The target is the phage tail terminator-like protein from Chromobacterium, and the binder is a nanobody.

Target sequence, numbered from its first residue: MAIRRALESRLLAWADARELPVAWEAVAFTPPAGAYLKVFLMPAEPVNMDLDSGIREYGLFQVSICTPSGVGPQQAESLADELRDVFAVDEVIGPVRISKTPYRSPGLPSDTHFIVPVTIRYSTI

Starting nanobody, numbered sequentially along the chain: QVQLVESGGGLVQPGGSLRLSCVASGFTISDGNMNWFRQAPGKEREFVAGVTAFDDYKYYADSVKGRFTVSRDDAKNTVYLQMNSLKPEDTGVYYCKRDDVEVFSDLWGQGTQVTVSS

Structure prediction before any mutation:
């Protein structure tokens, strides 16, 4: 089915098991006081494979880990490590394969939360 | 017209086994994540196990790992929960839930009672 649904469904499985709320792209969400995730999908321009009907789609699935500010980065770093395993390189998720080990960006402060973006690269199989 | 119906609950002794079924009507079960939750008297509903849409990735609460197995039969539009090595703390009403990231309101079944008692 759709790339978005496959990636978001896998993330939801992990989030449900940890009782983490998820701010889905373009959906109304009120951040809680505790930890939560924020997600968006950045598709890249499709590539023709110069075969009969082959089109390769690829892109980034970004999961921002948001933990309460003022208590240090350890919760966000621990969750990022777990997320790296959920979307491990070469993992097949519906119509896509994870093409690189997820990258954790430097944390970003905000008024209420410390934010660690995790970038997950994928391509169609 | 859309519904989930759980069955297979009952009274069982500690160490026993039960298999729960959740039959879906009005939609295709493999298009969303299918989860099991349970609620003990006086407590909040808690996640137990689930299986992802599209592929067969299974996930479990720490308290049930190694004892419970979730599975999905697309031909019967049914999700199962095999519960082995049951403990008194597994007692509660077990609910089947469909999660869909595109839409809204949660779809829950009515629940089936599981009682683990000596």
């Amino acid at each position: 089915m759709a790339i978005r649904r496959a990636l978001e469904s896998r993330l939801l499985a992990w989030a449900d098991a940890r009782e983490l709320p998820v701010a889905w792209e373009a959906v109304a969400f009120t951040p809680p006081a505790g930890a939560y995730l924020k997600v968006f999908l950045m598709p890249a321009e499709p590539v023709n494979m110069d075969l009969d009907s082959g089109i390769r789609e690829y892109g980034l699935f970004q999961v921002s880990i948001c933990t309460p500010s003022g208590v240090g980065p350890q919760q966000a770093e621990s969750l990022a490590d777990e997320l790296r395993d959920v979307f491990a390189v070469d993992e097949v998720i519906g119509p896509v394969r994870i093409s690189k080990t997820p990258y954790r960006s430097p944390g970003l402060p905000s008024d209420t939360h410390f934010i660690v973006p995790v970038t997950i690269r994928y391509s169609t199989i | 017209q859309v519904q989930l119906v759980e069955s297979g609950g009952g009274l069982v002794q500690p160490g026993g086994s039960l298999r729960l079924s959740c039959v879906a009507s009005g939609f295709t079960i493999s298009d969303g994540n299918m989860n099991w939750f349970r609620q003990a008297p006086g407590k909040e509903r808690e996640f137990v196990a689930g299986v992802t849409a599209f592929d067969d990735y299974k996930y479990y609460a720490d308290s049930v790992k190694g004892r419970f197995t979730v599975s999905r039969d697309d031909a019967k539009n049914t999700v199962y929960l095999q519960m082995n090595s049951l403990k008194p703390e597994d007692t509660g009403v077990y609910y089947c839930k469909r999660d869909d990231v595109e839409v809204f309101s949660d779809l829950w079944g009515q629940g089936t009672q599981v009682t683990v008692s000596s």

Everything reported here, structures and outcomes alike, was computed by a model; nothing was measured in a laboratory.

## Candidate 1: p.Asp99Ser and p.Phe104Tyr

Both substitutions fell in CDR3. In the starting nanobody, Asp99 packed on the target's Leu12 but sat close to Asp16, another negative charge. Phe104 had no steady contact with the target.

Predicted affinity was much higher with the pair in place, and this candidate became the running best. Ser99 kept the packing on Leu12 and formed a hydrogen bond with Asp16. Tyr104 hydrogen-bonded to the target's Glu8 and packed on Trp24 and Val27. A likely reason is that two negative charges no longer faced each other at position 99, though the pair was tested together and the credit can't be divided.

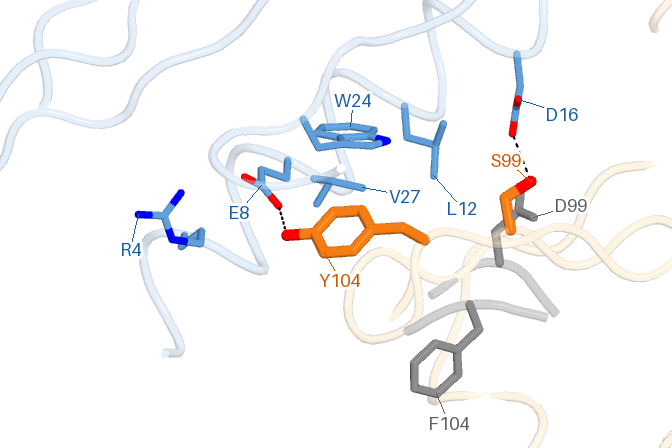
Close-up of p.Asp99Ser and p.Phe104Tyr, with the old side chains in gray, the new ones in orange and target residues including Glu8, Leu12, Asp16 and Trp24 in blue. These views use one predicted model apiece and draw its polar contacts as dashes; the text goes by what most predictions agree on, which may be fewer bonds.

## Candidate 2: p.Asn33Glu and p.Asp100Leu

Asn33, in CDR1, used its side chain to hydrogen-bond to the backbone of the target's Ser9. Asp100, in CDR3, made only marginal contact with Arg5 and Leu12.

Predicted affinity fell sharply, so the running best was unchanged. The model could not place either new side chain reliably, which leaves no contacts to explain the drop. One inference is that leucine gave up a negative charge near the positively charged Arg5.

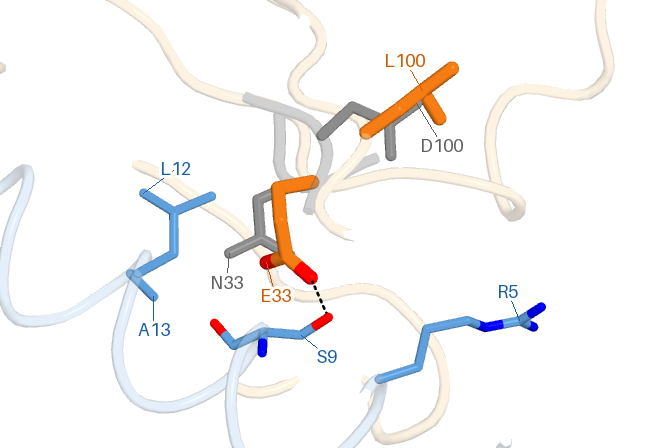
Close-up of p.Asn33Glu and p.Asp100Leu, with the target's Arg5, Ser9, Leu12 and Ala13.

## Candidate 3: p.Asn35Arg and p.Asp55Phe

In the running best, Asn35 of CDR1 hydrogen-bonded to the target's Asp16, while Asp55 of CDR2 formed a salt bridge with Arg10.

This candidate came out with much lower predicted affinity and was not carried forward. Neither Arg35 nor Phe55 had a dependable modelled position. Phenylalanine has no charge with which to pair with Arg10, which probably hurt, but arginine's part in the loss can't be separated out.

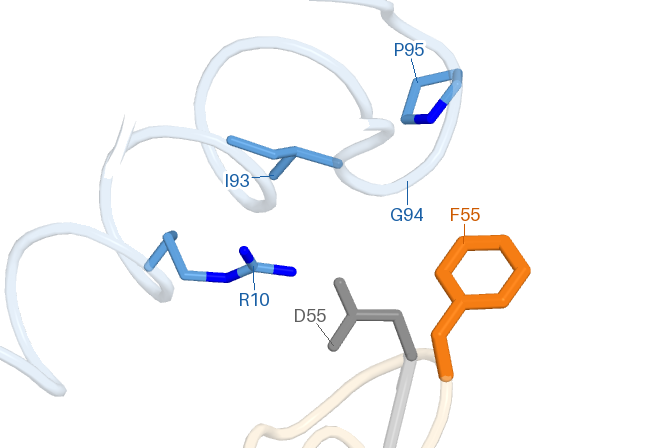
Close-up of p.Asp55Phe, with the variant laid onto the earlier design's pose, near the target's Arg10, Ile93, Gly94 and Pro95.

## Candidate 4: p.Tyr57Met and p.Tyr104Leu

Tyr57, in CDR2, packed on the target's Arg10. Tyr104, in CDR3, held its hydrogen bond to Glu8 and its packing on Trp24 and Val27.

Predicted affinity was lower, and the running best stood. Met57 still packed on Arg10, but Leu104 reached only Val27. Framework residue Phe47 gained packing on Asp16 and a hydrogen bond from its backbone to Glu19, evidently without making up the difference. Leucine has neither tyrosine's hydroxyl nor its aromatic ring, which may be why Glu8 and Trp24 were lost.

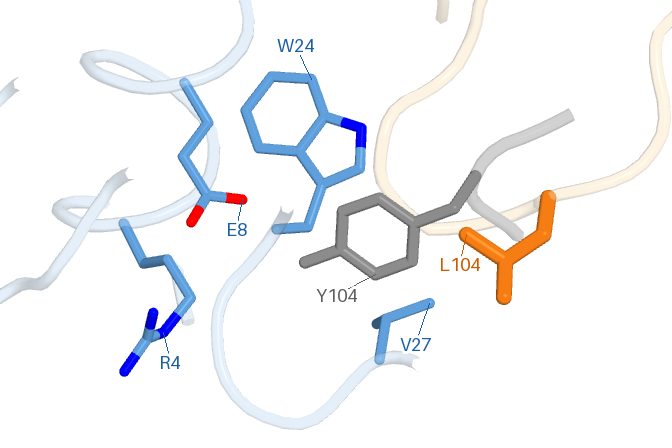
Close-up of p.Tyr104Leu, with the target's Arg4, Glu8, Trp24 and Val27.

## Candidate 5: p.Asp55Glu and p.Ser99Asn

Here a longer acid replaced Asp55, the partner of the target's Arg10, and a larger amide replaced Ser99, which packed on Leu12 and hydrogen-bonded to Asp16.

The result was a much lower predicted affinity, and the earlier design was kept. Yet both new residues preserved the contacts of the old ones. Asp100 even gained a salt bridge with Arg5, while Val101 lost its packing on Arg5 and Tyr104 its hydrogen bond to Glu8. These changes don't clearly account for so large a drop.

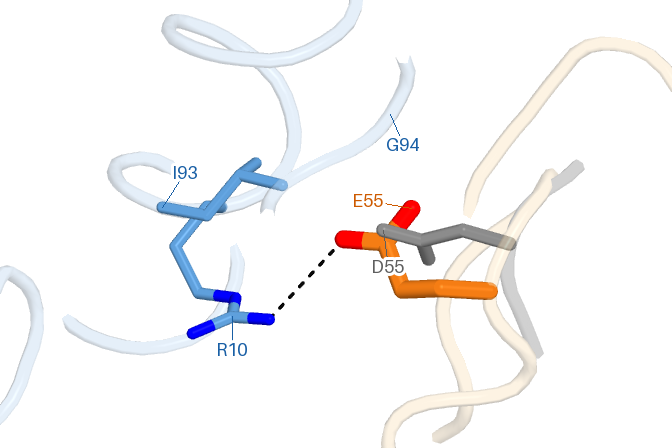
Close-up of p.Asp55Glu, with the target's Arg10, Ile93 and Gly94.

## Candidate 6: p.Asp55Phe and p.Tyr104Phe

Asp55 again stood at its salt bridge with the target's Arg10, and Tyr104 at its contacts with Glu8, Trp24 and Val27.

Predicted affinity dropped a long way, leaving the running best in place. Phe55 packed on the target's Ala6, Gly94 and Pro95 instead of pairing with Arg10. Phe104 kept only Val27, and both Val101 and Glu102 lost their packing on Arg5. Each substitution removed a polar group that had a partner, a plausible cause of the loss, though neither was tested alone.

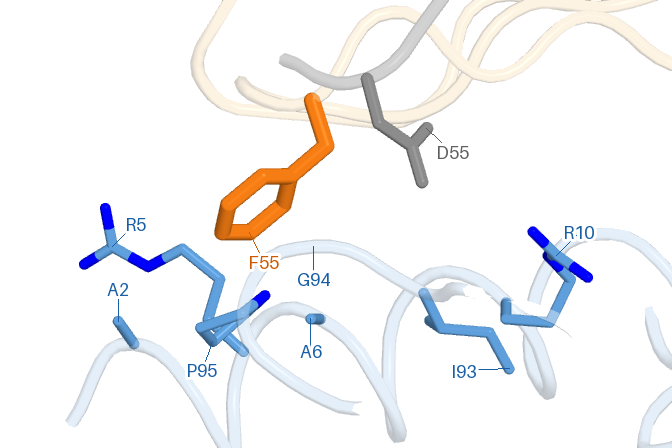
Close-up of p.Asp55Phe, with target residues including Arg5, Ala6, Arg10, Gly94 and Pro95.

## Candidate 7: p.Tyr59Gly and p.Lys97Asn

Tyr59, in CDR2, packed on the target's Ala13. Lys97, in CDR3, formed a salt bridge with Asp16.

Much lower predicted affinity followed, and the substitutions were dropped. No reliable position emerged for either new residue. Glycine has no side chain to pack on Ala13, and asparagine has no charge to offer Asp16, so both changes may have contributed.

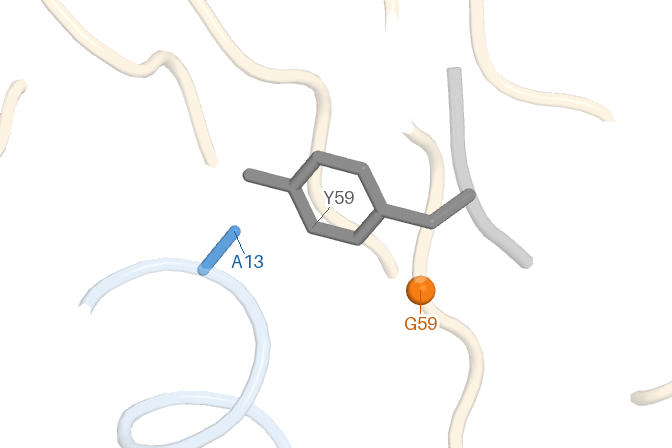
Close-up of p.Tyr59Gly, with the target's Ala13.

## Candidate 8: p.Tyr59Arg and p.Ser99Thr

This pair replaced Tyr59, which packed on Ala13, and Ser99, which touched Leu12 and Asp16.

Predicted affinity again fell by a large margin, and the running best held its place. Arg59 ended up near the target's Arg18, like charge against like charge, and Thr99 kept only faint contact with Leu12 and Asp16. Thr52 and Tyr57 both gained packing on Ala13. Repulsion between the two arginines is a reasonable suspect.

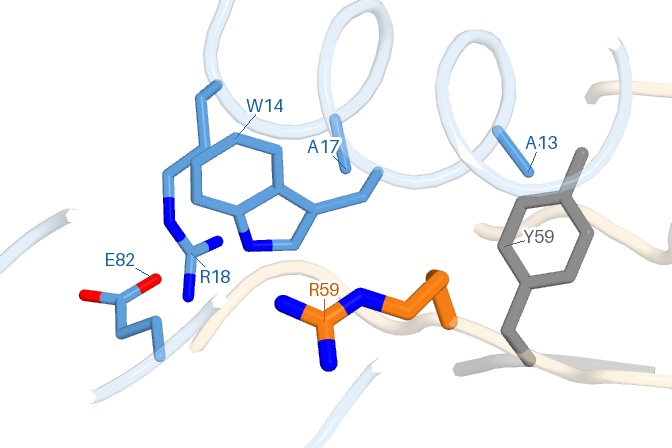
Close-up of p.Tyr59Arg, with target residues including Ala13, Trp14, Ala17 and Arg18.

## Candidate 9: p.Tyr59Asp and p.Ser99Ile

The same two positions changed once more, with a negative charge replacing Tyr59 and a bulky apolar side chain replacing Ser99.

The model gave a far lower predicted affinity, so nothing was carried forward. Asp59 did form a salt bridge with the target's Arg18, and Ile99 packed on Leu12 and Asp16. Phe54 gained packing on Ser9, and Asp100 a salt bridge with Arg5, while Val101 lost Arg5 and Tyr104 lost its hydrogen bond to Glu8. Isoleucine can't hydrogen-bond to Asp16 through its side chain, which may be part of the cost.

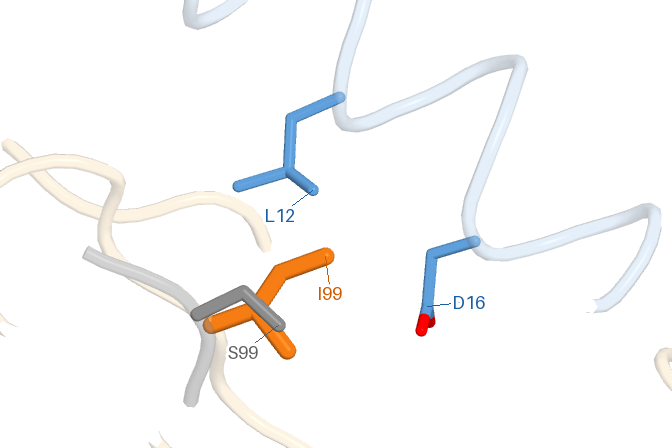
Close-up of p.Ser99Ile, with the target's Leu12 and Asp16.

## Candidate 10: p.Ser99Glu and p.Tyr104Phe

Both substitutions were in CDR3, at Ser99 beside Leu12 and Asp16, and at Tyr104 beside Glu8, Trp24 and Val27.

Predicted affinity was much lower than that of the running best, which remained. Glu99 still packed on Leu12 but now sat near Asp16, negative beside negative, and Phe104 touched only Val27. Lys97 lost its salt bridge with Asp16, while Thr52 gained packing on Arg10 and Asp100 a salt bridge with Arg5. Charge repulsion at Asp16 probably contributed.

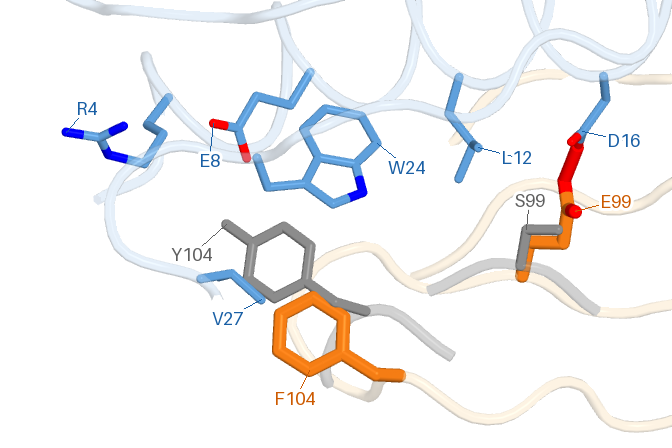
Close-up of p.Ser99Glu and p.Tyr104Phe, with target residues including Glu8, Leu12, Asp16, Trp24 and Val27.

## Candidate 11: p.Asp55Leu and p.Tyr104Asp

Asp55 was the salt-bridge partner of the target's Arg10, and Tyr104 the residue contacting Glu8, Trp24 and Val27.

Predicted affinity fell steeply, and the running best did not change. Neither new side chain could be placed with confidence. The chemistry still suggests a problem: leucine can't pair with Arg10, and aspartate would bring a negative charge toward Glu8.

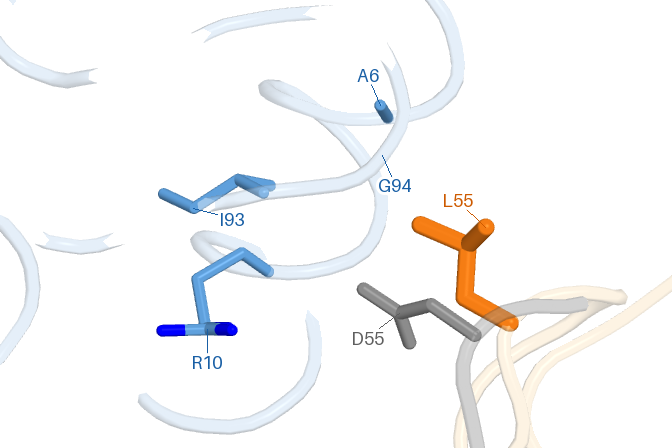
Close-up of p.Asp55Leu, with the target's Ala6, Arg10, Ile93 and Gly94.

## Candidate 12: p.Asn33Gln and p.Ser99Asp

Glutamine, one carbon longer, took the place of Asn33 and its hydrogen bond to the backbone of Ser9. Aspartate returned to position 99, where serine had been hydrogen-bonding to Asp16.

Predicted affinity was again much lower, and the candidate was set aside. The modelled positions of both new residues were too uncertain to interpret. Restoring a negative charge near Asp16 is one likely handicap; whether glutamine added to it is unknown.

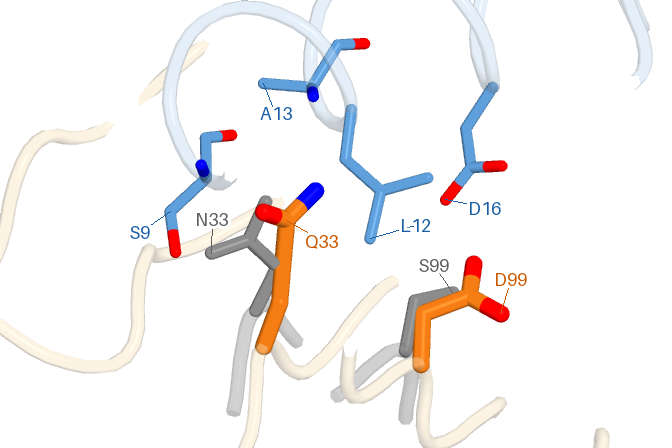
Close-up of p.Asn33Gln and p.Ser99Asp, with the target's Ser9, Leu12, Ala13 and Asp16.

## Candidate 13: p.Tyr57Lys and p.Tyr59Phe

Two CDR2 tyrosines changed together: Tyr57, which packed on the target's Arg10, and Tyr59, which packed on Ala13.

Predicted affinity rose, making this the new running best. Phe59 packed on Ala13, Trp14, Ala17 and Val86. Lys57 packed on Arg10 and Val86, hydrogen-bonded to the backbone of Asp85 and formed a salt bridge with Glu91, despite lying close to Arg10's like charge. Asn33 also gained packing on Ala13, and Phe47 a hydrogen bond from its backbone to Glu19. Phenylalanine's lack of a hydroxyl may suit this mostly apolar patch, although lysine could equally have driven the gain.

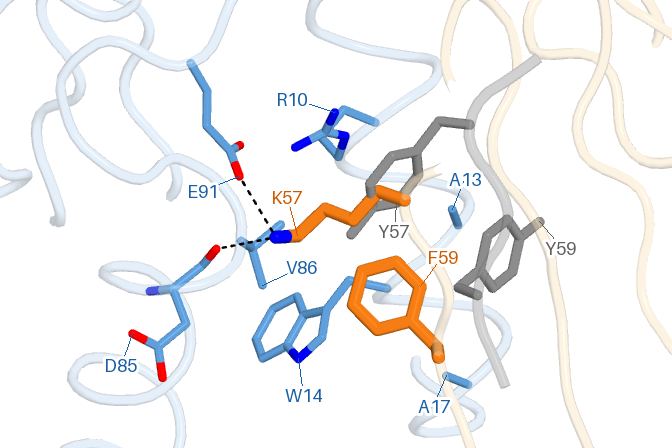
Close-up of p.Tyr57Lys and p.Tyr59Phe, with target residues including Arg10, Ala13, Trp14, Val86 and Glu91.

## Candidate 14: p.Thr52Val and p.Phe59Tyr

Thr52, in CDR2, made slight contact with the target's Arg10 and Ala13. Phe59 packed on Ala13, Trp14, Ala17 and Val86.

This time predicted affinity was lower, and the running best was retained. Val52 packed on Ser9 and Ala13, but Tyr59 kept only Ala13 and Trp14. Lys57 lost its hydrogen bond to Asp85's backbone, and Ser99 its hydrogen bond to Asp16. The polar hydroxyl returned to an apolar patch, a possible reason for the decline.

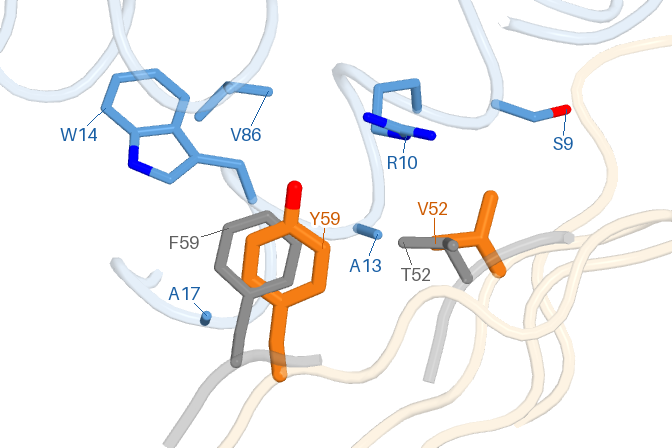
Close-up of p.Thr52Val and p.Phe59Tyr, with target residues including Ser9, Ala13, Trp14, Ala17 and Val86.

## Candidate 15: p.Thr52Val, p.Asp55Glu, p.Glu102Asp and p.Val103Thr

Four substitutions came together. In CDR2, Thr52 only grazed Arg10 and Ala13, and Asp55 paired with Arg10. In CDR3, Glu102 packed on Arg5 and formed a salt bridge with it, while Val103 had no steady target contact.

Predicted affinity was higher, and all four substitutions entered the running best. Val52 packed on Ser9 and Ala13, Glu55 and Asp102 preserved the salt bridges, and Thr103 still touched nothing steadily. Tyr104 gained packing on Glu8, whereas Asp31, Asn33 and Lys57 each lost a contact. Valine's apolar side chain may suit Ala13, but no single substitution can be credited.

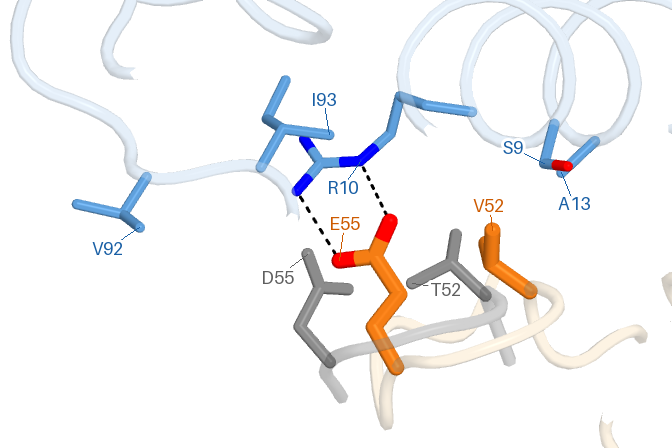
Close-up of p.Thr52Val and p.Asp55Glu, with the target's Ser9, Arg10, Ala13, Val92 and Ile93.

## Candidate 16: p.Val101Tyr and p.Tyr104Leu

Val101, in CDR3, packed on the target's Arg5, Glu8 and Trp24. Tyr104 hydrogen-bonded to Glu8 and packed on Glu8, Trp24 and Val27.

Predicted affinity declined, and the running best stayed put. Tyr101 kept its packing and added a hydrogen bond from its backbone to Trp24, but Leu104 had no steady contact. Lys97, Ser99 and Asp102 lost their contacts with Asp16, Leu12 and Arg5 respectively. Losing tyrosine's hydroxyl and ring at position 104 is a probable contributor.

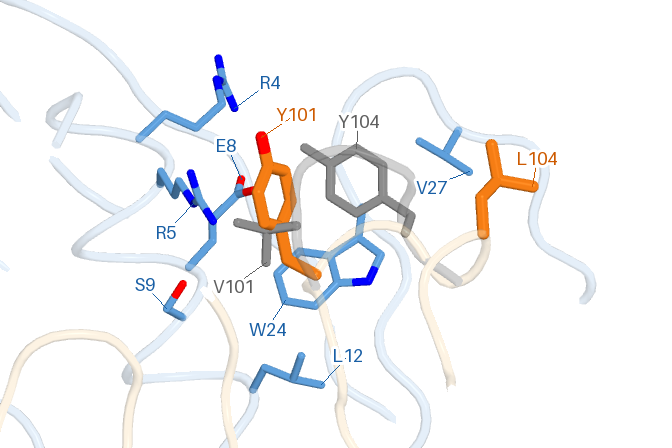
Close-up of p.Val101Tyr and p.Tyr104Leu, with target residues including Arg5, Glu8, Leu12, Trp24 and Val27.

## Candidate 17: p.Ile29Val, p.Ala53Gly, p.Phe54Tyr and p.Phe59Tyr

Ile29, in CDR1, had no steady target contact. In CDR2, Ala53 brushed Ser9, Phe54 packed on Arg5, and Phe59 packed on Ala13, Trp14, Ala17 and Val86.

Predicted affinity was lower, so these changes were not kept. Val29 remained without a steady contact, Gly53 lost its light touch on Ser9, and Tyr54 still packed on Arg5. Tyr59 lost Val86 but kept its other three partners. A hydroxyl near that apolar residue may have cost something, though the four changes can't be separated.

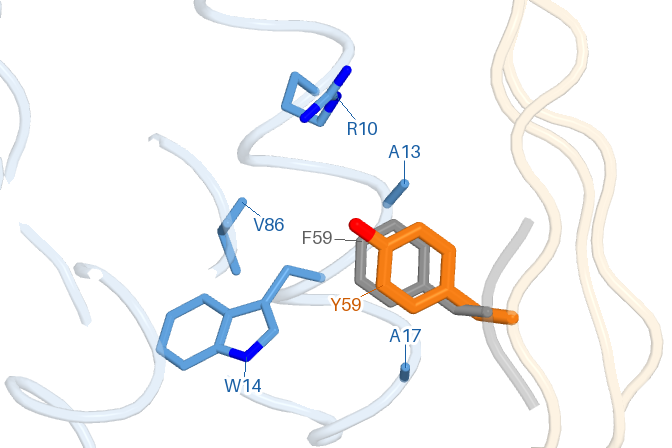
Close-up of p.Phe59Tyr, with the target's Arg10, Ala13, Trp14, Ala17 and Val86.

## The overall best

Candidate 15 finished as the best design, with much higher predicted affinity than the starting nanobody.

Best design: QVQLVESGGGLVQPGGSLRLSCVASGFTISDGNMNWFRQAPGKEREFVAGVVAFEDKKFYADSVKGRFTVSRDDAKNTVYLQMNSLKPEDTGVYYCKRSDVDTYSDLWGQGTQVTVSS

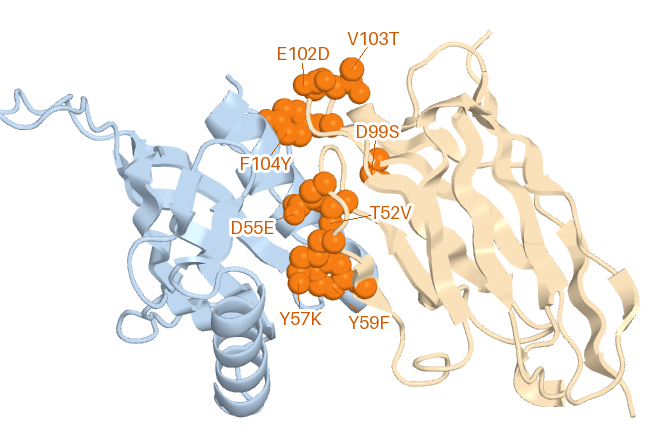
The whole complex, with the target in pale blue, the binder in pale orange and the side chains that differ from the start shown as orange spheres.

## What this target wants from a binder

The predictions favor matching the target's charges. Arg10 wants an acid at binder position 55: aspartate and glutamate both kept the salt bridge, while every candidate with phenylalanine or leucine there did much worse. Glutamate appeared in one losing candidate and one winning one, so its advantage over aspartate is unproven. An acid at 102 serves Arg5, and Lys97 pairs with Asp16.

Next to Asp16 and Leu12, the best choice found for position 99 was serine, small and polar. Acids there risk repulsion, and asparagine, threonine and isoleucine all appeared in much weaker candidates, always with a second change. Asparagines at 33 and 35 contact Ser9's backbone and Asp16; their replacements fared badly, but never alone.

Position 59 favors a flat aromatic side chain against Ala13, Trp14, Ala17 and Val86. Phenylalanine looks better than tyrosine, while glycine, arginine and aspartate are best avoided. Valine at 52 adds apolar contact with Ala13, and lysine at 57 is compatible with the best design, though its benefit was never isolated.

Position 104 favors tyrosine, whose ring and hydroxyl serve Trp24, Val27 and Glu8. Phenylalanine, leucine and aspartate there all accompanied lower predicted affinity. Beside it, Val101 packs on Arg5, Glu8 and Trp24, and the one candidate with tyrosine at that position gave no reason to change it.